A largely helical surface, rich in aromatic and aliphatic side chains with polar groups among them, is the part of the target that this 77-residue minibinder covers. The target is restriction endonuclease subunit S from Bacteroidota. The structures and binding effects described here are plausible, but all are computed rather than measured.

Target sequence: MAFVCSHNTPYEKLPEGWAWCRLGDITKTIATKPYQILQSEIEKNGDFPVISQSANYIEGFSSDETKVLKVEDFIIVFGDHTRVVKYIDFDFIVGADGVKVILPNNNLSKYLYYLILNASYKIENRGYSRHFQFLQKEFFPLPPLAEQYRIVQKIETYFSFLNTIESNL

Starting binder: MSEALLLLLEELEEFAEIREIAYKNNDKSFRYDSLVDEYYDKLINAGGKNYRDILVQFVLDFVLIMVFFDEDEEEEE

Structure prediction before any mutation:
């Protein structure tokens, strides 16, 4: 059972120091229009990566310095129509419509990316419609920052196992 | 293809350290067993397609379940 099912589970308590929160309690959504370029403006080469809502981690490049969204620590991209989730820790330009840029508040780490990624798998696919609203309605369990790091480390250790298994196939 | 899928399923079972973690955190074994059954079925029904995404989902569900019910640090009393 995933935490990102659409209901608070009254039968279960969070550990001490944890809290239930909504996405809007711990993040901000950045308006993307100032940073967005047209699909026809995306090039194979350029100074800045372009991030879209597609499965490609980087859609292409552009050298339009005026469209660059600066990233201090990290942000998360959620594809409103695709439910694709990306962890971005570099400056970038926004590609196509449907890109939701999620800026974490203080005291958040890559744990947030894994929460959102897990939630994205649970959102019912409604085709080419808007899915971000369903993410915004979910409650997420939020630990203290130190515990976030430990959870991330555990997740990534298991991903290392998956990589090893794949390489042996 | 079926041999590769079988190996993946066997490697999923070799997440045995995961089962030990679930049992150490008290009554998680039933939820772990249910989770394993769910993802075993997903792997089989996918027929080898997108198996990495399915295993990624399993890892996320497992870890988040465990920390959600991590509990019990068995009161050291």
């Amino acid at each position: 059972m995933a935490f990102v099912c659409s209901h608070n589970t009254p039968y279960e308590k969070l550990p001490e120091g944890w809290a239930w929160c909504r996405l809007g309690d711990i993040t901000k959504t950045i308006a993307t229009k100032p940073y967005q370029i047209l699909q026809s403006e995306i090039e194979k080469n350029g100074d800045f990566p372009v991030i879209s809502q597609s499965a490609n981690y980087i859609e292409g490049f552009s050298s339009d310095e005026t469209k660059v969204l600066k990233v201090e620590d990290f942000i998360i991209v959620f594809g409103d129509h695709t439910r694709v989730v990306k962890y971005i820790d570099f400056d970038f330009i926004v590609g196509a419509d449907g890109v939701k840029v999620i800026l974490p508040n203080n005291n958040l780490s890559k744990y947030l990316y894994y929460l959102i990624l897990n939630a994205s798998y649970k959102i019912e696919n409604r085709g080419y419609s808007r899915h971000f609203q369903f993410l915004q309605k979910e409650f997420f369990p939020l630990p203290p920052l130190a515990e976030q790091y430990r959870i991330v480390q555990k997740i990534e250790t298991y991903f290392s196992f998956l990589n090893t298994i794949e390489s042996n196939l | 293809m079926s041999e590769a899928l079988l190996l993946l399923l066997e490697e999923l079972e070799e997440f045995a350290e995961i089962r030990e973690i679930a049992y150490k955190n008290n009554d998680k074994s039933f939820r772990y067993d249910s989770l394993v059954d769910e993802y075993y079925d997903k792997l089989i029904n996918a027929g080898g397609k997108n198996y990495r995404d399915i295993l990624v989902q399993f890892v996320l569900d497992f870890v988040l379940i465990m920390v959600f019910f991590d509990e019990d640090e068995e009161e050291e009393e």

The binder's helix 4 runs along this surface, while helix 1 lies against the target's C-terminal end. Each design mutates the parent sequence, meaning the best binder so far.

What does L5Y/F68I do, changing helices 1 and 4 together?

It is predicted to strengthen binding and becomes the parent sequence. The binder's Phe68 rests on target Phe3, Leu14 and Trp20, whereas the smaller, branched Ile68 meets Trp18 and Pro141. Position 5 has no steady target contact as leucine or tyrosine. A better hydrophobic fit at 68 is a reasonable inference, though the two mutations are not separated.

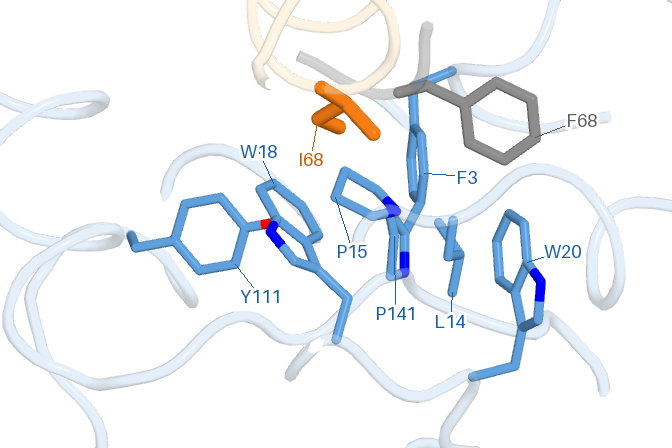
F68I, with the old side chain gray, the new one orange and target residues, including Phe3, Trp18 and Pro141, blue. Only one of the repeated predictions is pictured each time, with dashes for its possible hydrogen bonds; the text goes by what most predictions agree on, which may be fewer bonds.

How does I68V fare at the same position?

It ranks lower, so Ile68 stays. Valine still touches target Trp18 and picks up Tyr11 and Pro15, but gives up Pro141. Being one carbon shorter, it may fill this hydrophobic patch less completely.

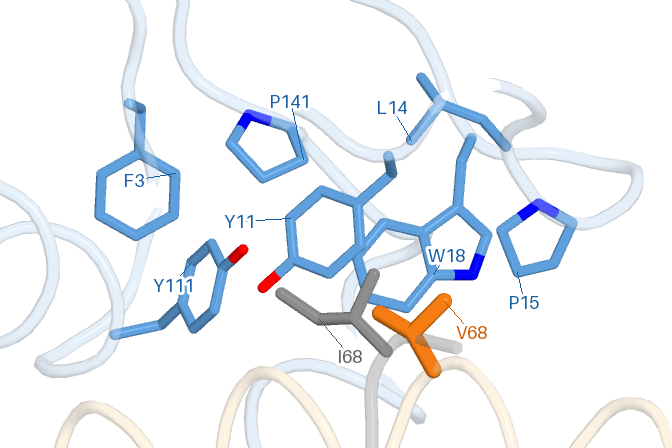
I68V among target Tyr11, Pro15, Trp18 and Pro141.

What about L12I/F69L, in helices 1 and 4?

This design comes out behind in the prediction. The binder's Leu12 leans on target Ile165, a contact isoleucine does not keep, and neither residue at 69 steadily touches the target. Other helix 1 contacts with target Tyr158, Ile165 and Leu169 also disappear. Branching next to the backbone may unsettle that helix, but F69L could contribute too.

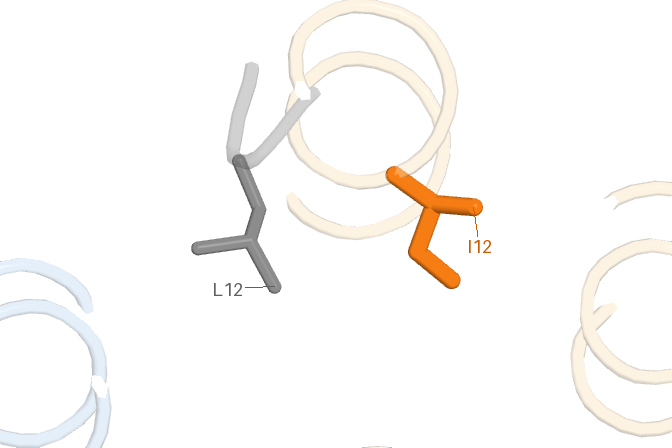
L12I, with the old binder laid onto the new pose and no target residue near enough to draw.

What follows from Q57E/L60I, both in helix 4?

The pair is predicted to be advantageous and is carried forward. Glu57 keeps glutamine's contact with target Tyr121 and adds a salt bridge to Lys122. Ile60 retains target Tyr114, Asn118, Ile155 and Phe159, but not leucine's contacts with Leu117 and Tyr121. The binder also shifts, bringing its Asp53 against target Tyr121 and its Phe15 against Tyr158. The new charge pair is an appealing explanation, although its effect cannot be separated from the repacking.

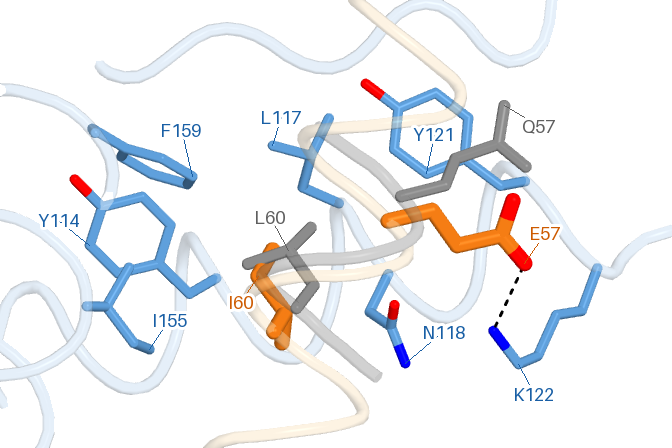
Q57E/L60I beside target Tyr114, Asn118, Tyr121, Lys122 and Phe159.

Where does L8D/I60E, in helices 1 and 4, leave the design?

It scores far below the parent sequence, and the binder can no longer be placed reliably on the target. In the parent, Leu8 lies against target Leu162, Ile165, Glu166 and Leu169, and Ile60 sits in its mostly hydrophobic pocket. Burying a carboxylate at either site would probably be costly, since it sheds water without finding a positive partner.

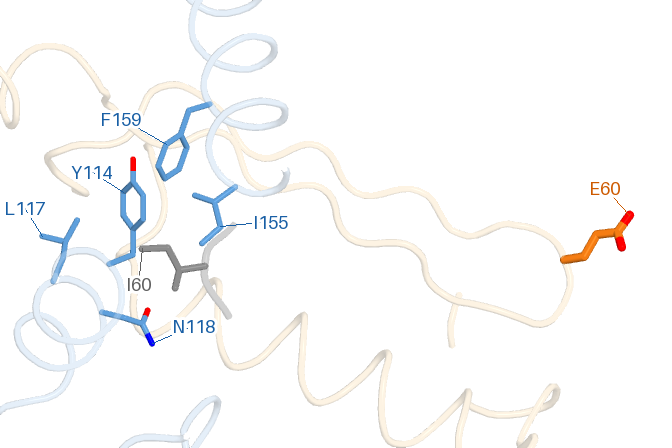
I60E laid onto the earlier design's pose, near target Tyr114, Ile155 and Phe159.

What is the effect of L35Y/D72A, in helix 3 and the C-terminal tail?

It is predicted to weaken binding. Neither position holds a steady contact with the target before or after. The binder shifts, gaining contacts with target Pro10 while its Phe62 leaves Tyr158, but the contacts do not explain why.

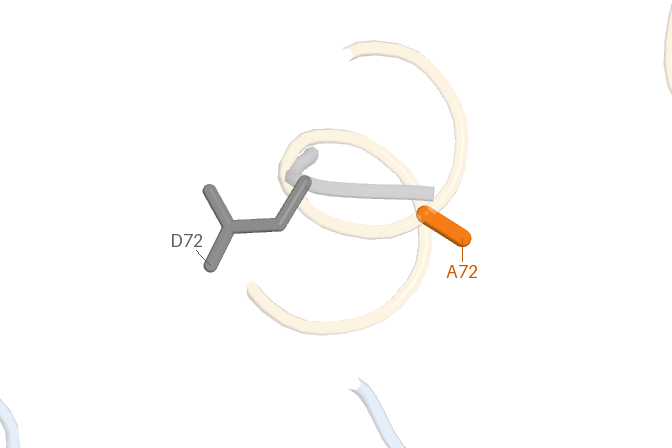
D72A, with the old binder laid onto the new pose and no target residue close enough to show.

How does the binder respond to R52E in helix 4?

The design ranks lower. Arg52 hydrogen-bonds to target Asn163 and forms a salt bridge with Glu166, whereas Glu52 has no lasting partner. The binder's neighboring Tyr51 and Leu55 also lose their packing against Glu166 and Leu162, respectively. Reversing the charge probably turns attraction to Glu166 into repulsion and loosens this end of the helix.

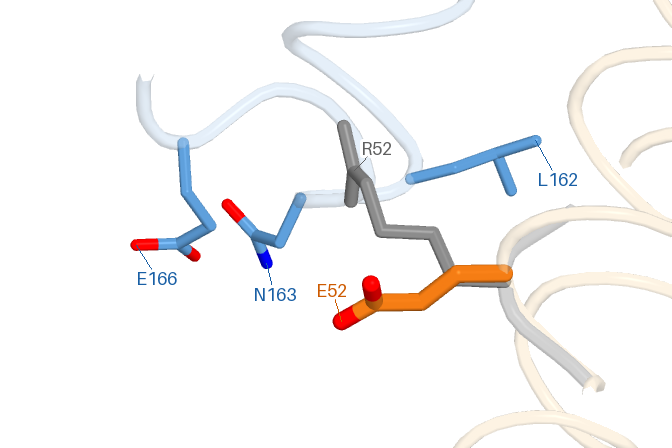
R52E near target Leu162, Asn163 and Glu166.

And D61W, farther along that helix?

It is predicted to be severely damaging. Asp61 makes a hydrogen bond with target Asn118 and a salt bridge with Lys122, while tryptophan only grazes Asn118. The binder's Ile68 also loses target Leu14 and Pro141. This site appears to need a compact polar partner, for which a large, neutral ring is a poor substitute.

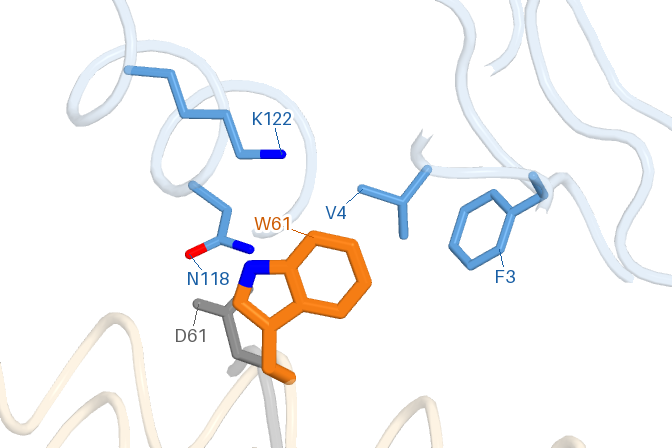
D61W with target Phe3, Val4, Asn118 and Lys122.

What happens with F15Q in helix 1?

It is predicted to be tolerated, ranking about level with the parent sequence, which is kept. Phe15 covers target Thr157, Tyr158 and Phe161, and glutamine retains only Tyr158. Other helix 1 contacts rearrange, with the binder's Leu8 moving from Ile165 and Leu169 to Phe161, and its Ala4 and Tyr5 reaching the target. That adjustment may offset the missing ring.

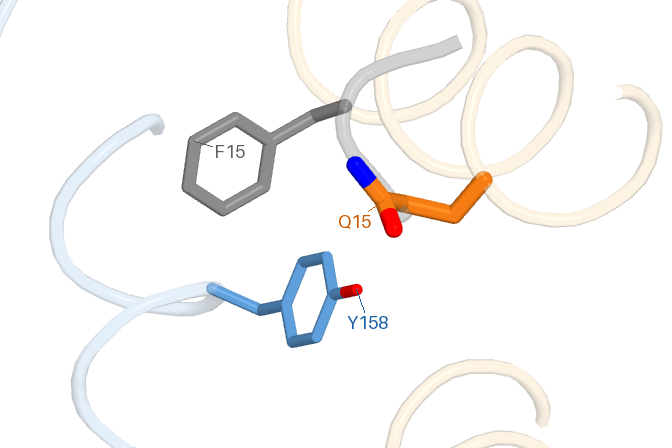
F15Q beside target Tyr158, with the old binder laid onto the new pose.

How does L64K in helix 4 compare?

It scores below the parent sequence. Leu64 nestles against the target's aromatic Phe3 and Tyr111, whereas lysine merely brushes Tyr111, Leu115, Asn118 and Pro141. The likely cost is weaker hydrophobic packing, together with a positive charge that finds no salt bridge.

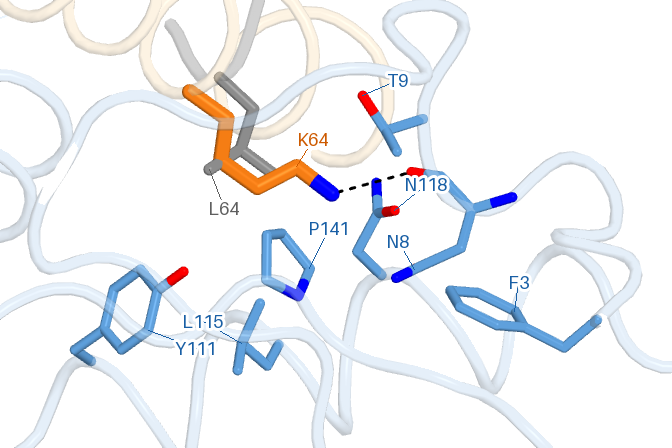
L64K among target Phe3, Tyr111, Leu115, Asn118 and Pro141.

What comes of E11Y/D53A, in helices 1 and 4?

The pair comes out behind in the prediction. The binder's Tyr11 adds target Leu162 to glutamate's contacts with Phe161 and Ile165, but its Leu8 loses Ile165 and Leu169. Ala53 still touches target Tyr121, without aspartate's hydrogen bond. Either loss might outweigh the extra surface that tyrosine covers.

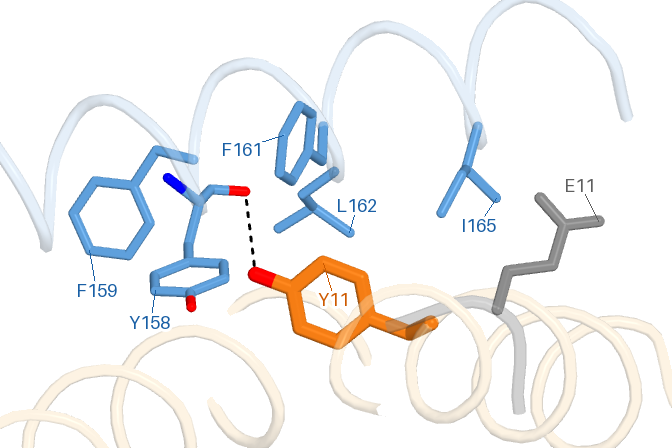
E11Y near target Phe161, Leu162 and Ile165.

What does A4P do near the start of helix 1?

It comes out ahead in the prediction and joins the parent sequence. Alanine hardly reaches target Leu169, while the proline ring settles against it, although the binder's Glu11 loses Phe161. Proline usually disrupts the middle of a helix but is readily accommodated in the first turn, so it may add hydrophobic contact here at little structural cost.

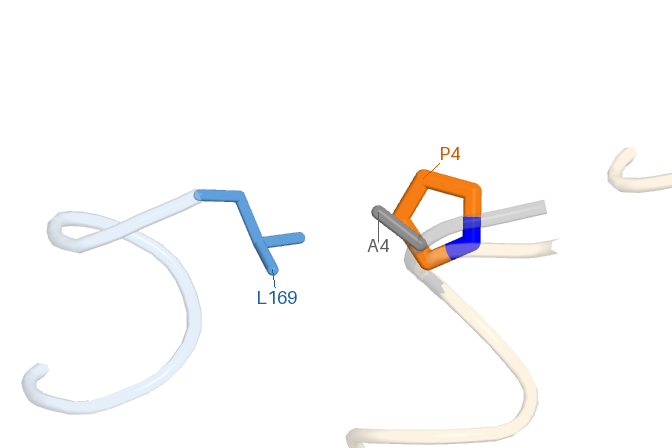
A4P next to target Leu169.

Where does E57D in helix 4 rank?

It ranks about level with the parent sequence, so Glu57 remains. The shorter aspartate preserves both the contact with target Tyr121 and the salt bridge to Lys122, and adds a hydrogen bond to Asn118 with no evident benefit. Either acid seems able to serve here.

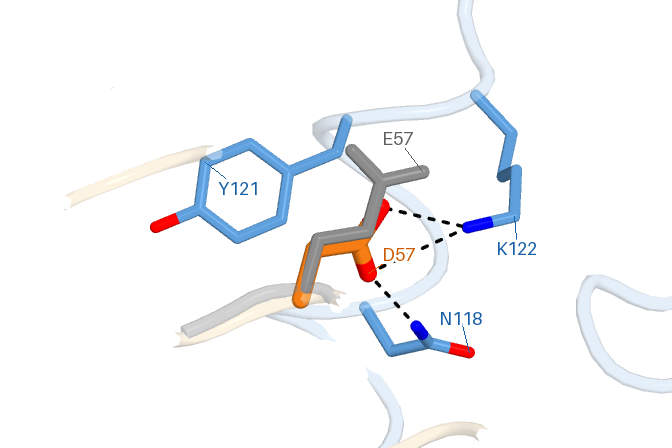
E57D with target Asn118, Tyr121 and Lys122.

What about R52V/D61G, both in helix 4?

This design is predicted to weaken binding greatly, and no dependable bound arrangement emerges. Valine cannot reproduce arginine's bonds to target Asn163 and Glu166, nor glycine aspartate's bonds to Asn118 and Lys122. Glycine may also destabilize the helix. The earlier single mutations at these positions suggest that both losses matter, though their shares are unknown.

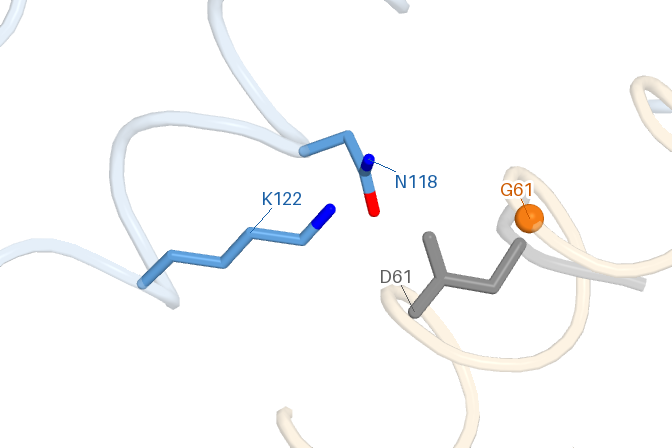
D61G beside target Asn118 and Lys122.

How does Y39F/E73V, in helix 3 and the tail, turn out?

It ranks lower and is not kept. The binder's Tyr39 has a glancing contact with target Lys122 that phenylalanine lacks, and position 73 has no steady partner in either form. Such small differences do not clearly account for the result.

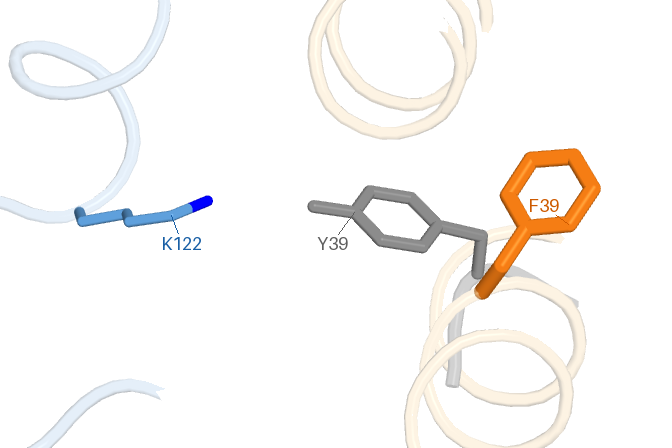
Y39F near target Lys122.

Which design is best overall?

The one carrying A4P/L5Y/Q57E/L60I/F68I scores far above the starting binder, and its interface is predicted with confidence.

Final binder: MSEPYLLLLEELEEFAEIREIAYKNNDKSFRYDSLVDEYYDKLINAGGKNYRDILVEFVIDFVLIMVIFDEDEEEEE

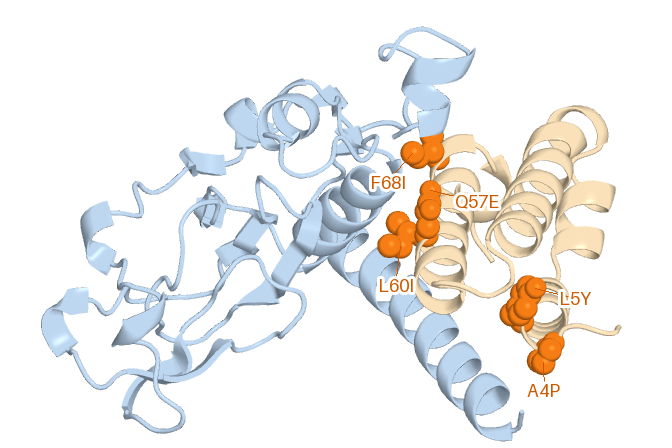
The whole final complex, with the target pale blue, the binder pale orange and side chains that differ from the start as orange spheres.

What does this target want from a binder?

The predictions favor a hydrophobic face on helix 4. The binder's Val56, Val59, Ile60 and Val63 cover the region around target Ile155, Tyr158 and Phe159, Leu64 meets Tyr111, and Val67 and Ile68 meet Trp18, with isoleucine preferred over valine at 68. Matched polar groups border this face: arginine at 52 for target Asn163 and Glu166, aspartate at 61 for Asn118 and Lys122, and either acid at 57 for Lys122. On helix 1, the nonpolar Pro4, Leu8 and Leu12 cover the target's C-terminal end, while position 15 accepts phenylalanine or glutamine.

The predictions disfavor reversing the charge at 52, putting a bulky ring at 61, and introducing charge into the hydrophobic contacts, whether at 64 or at 8 and 60 together.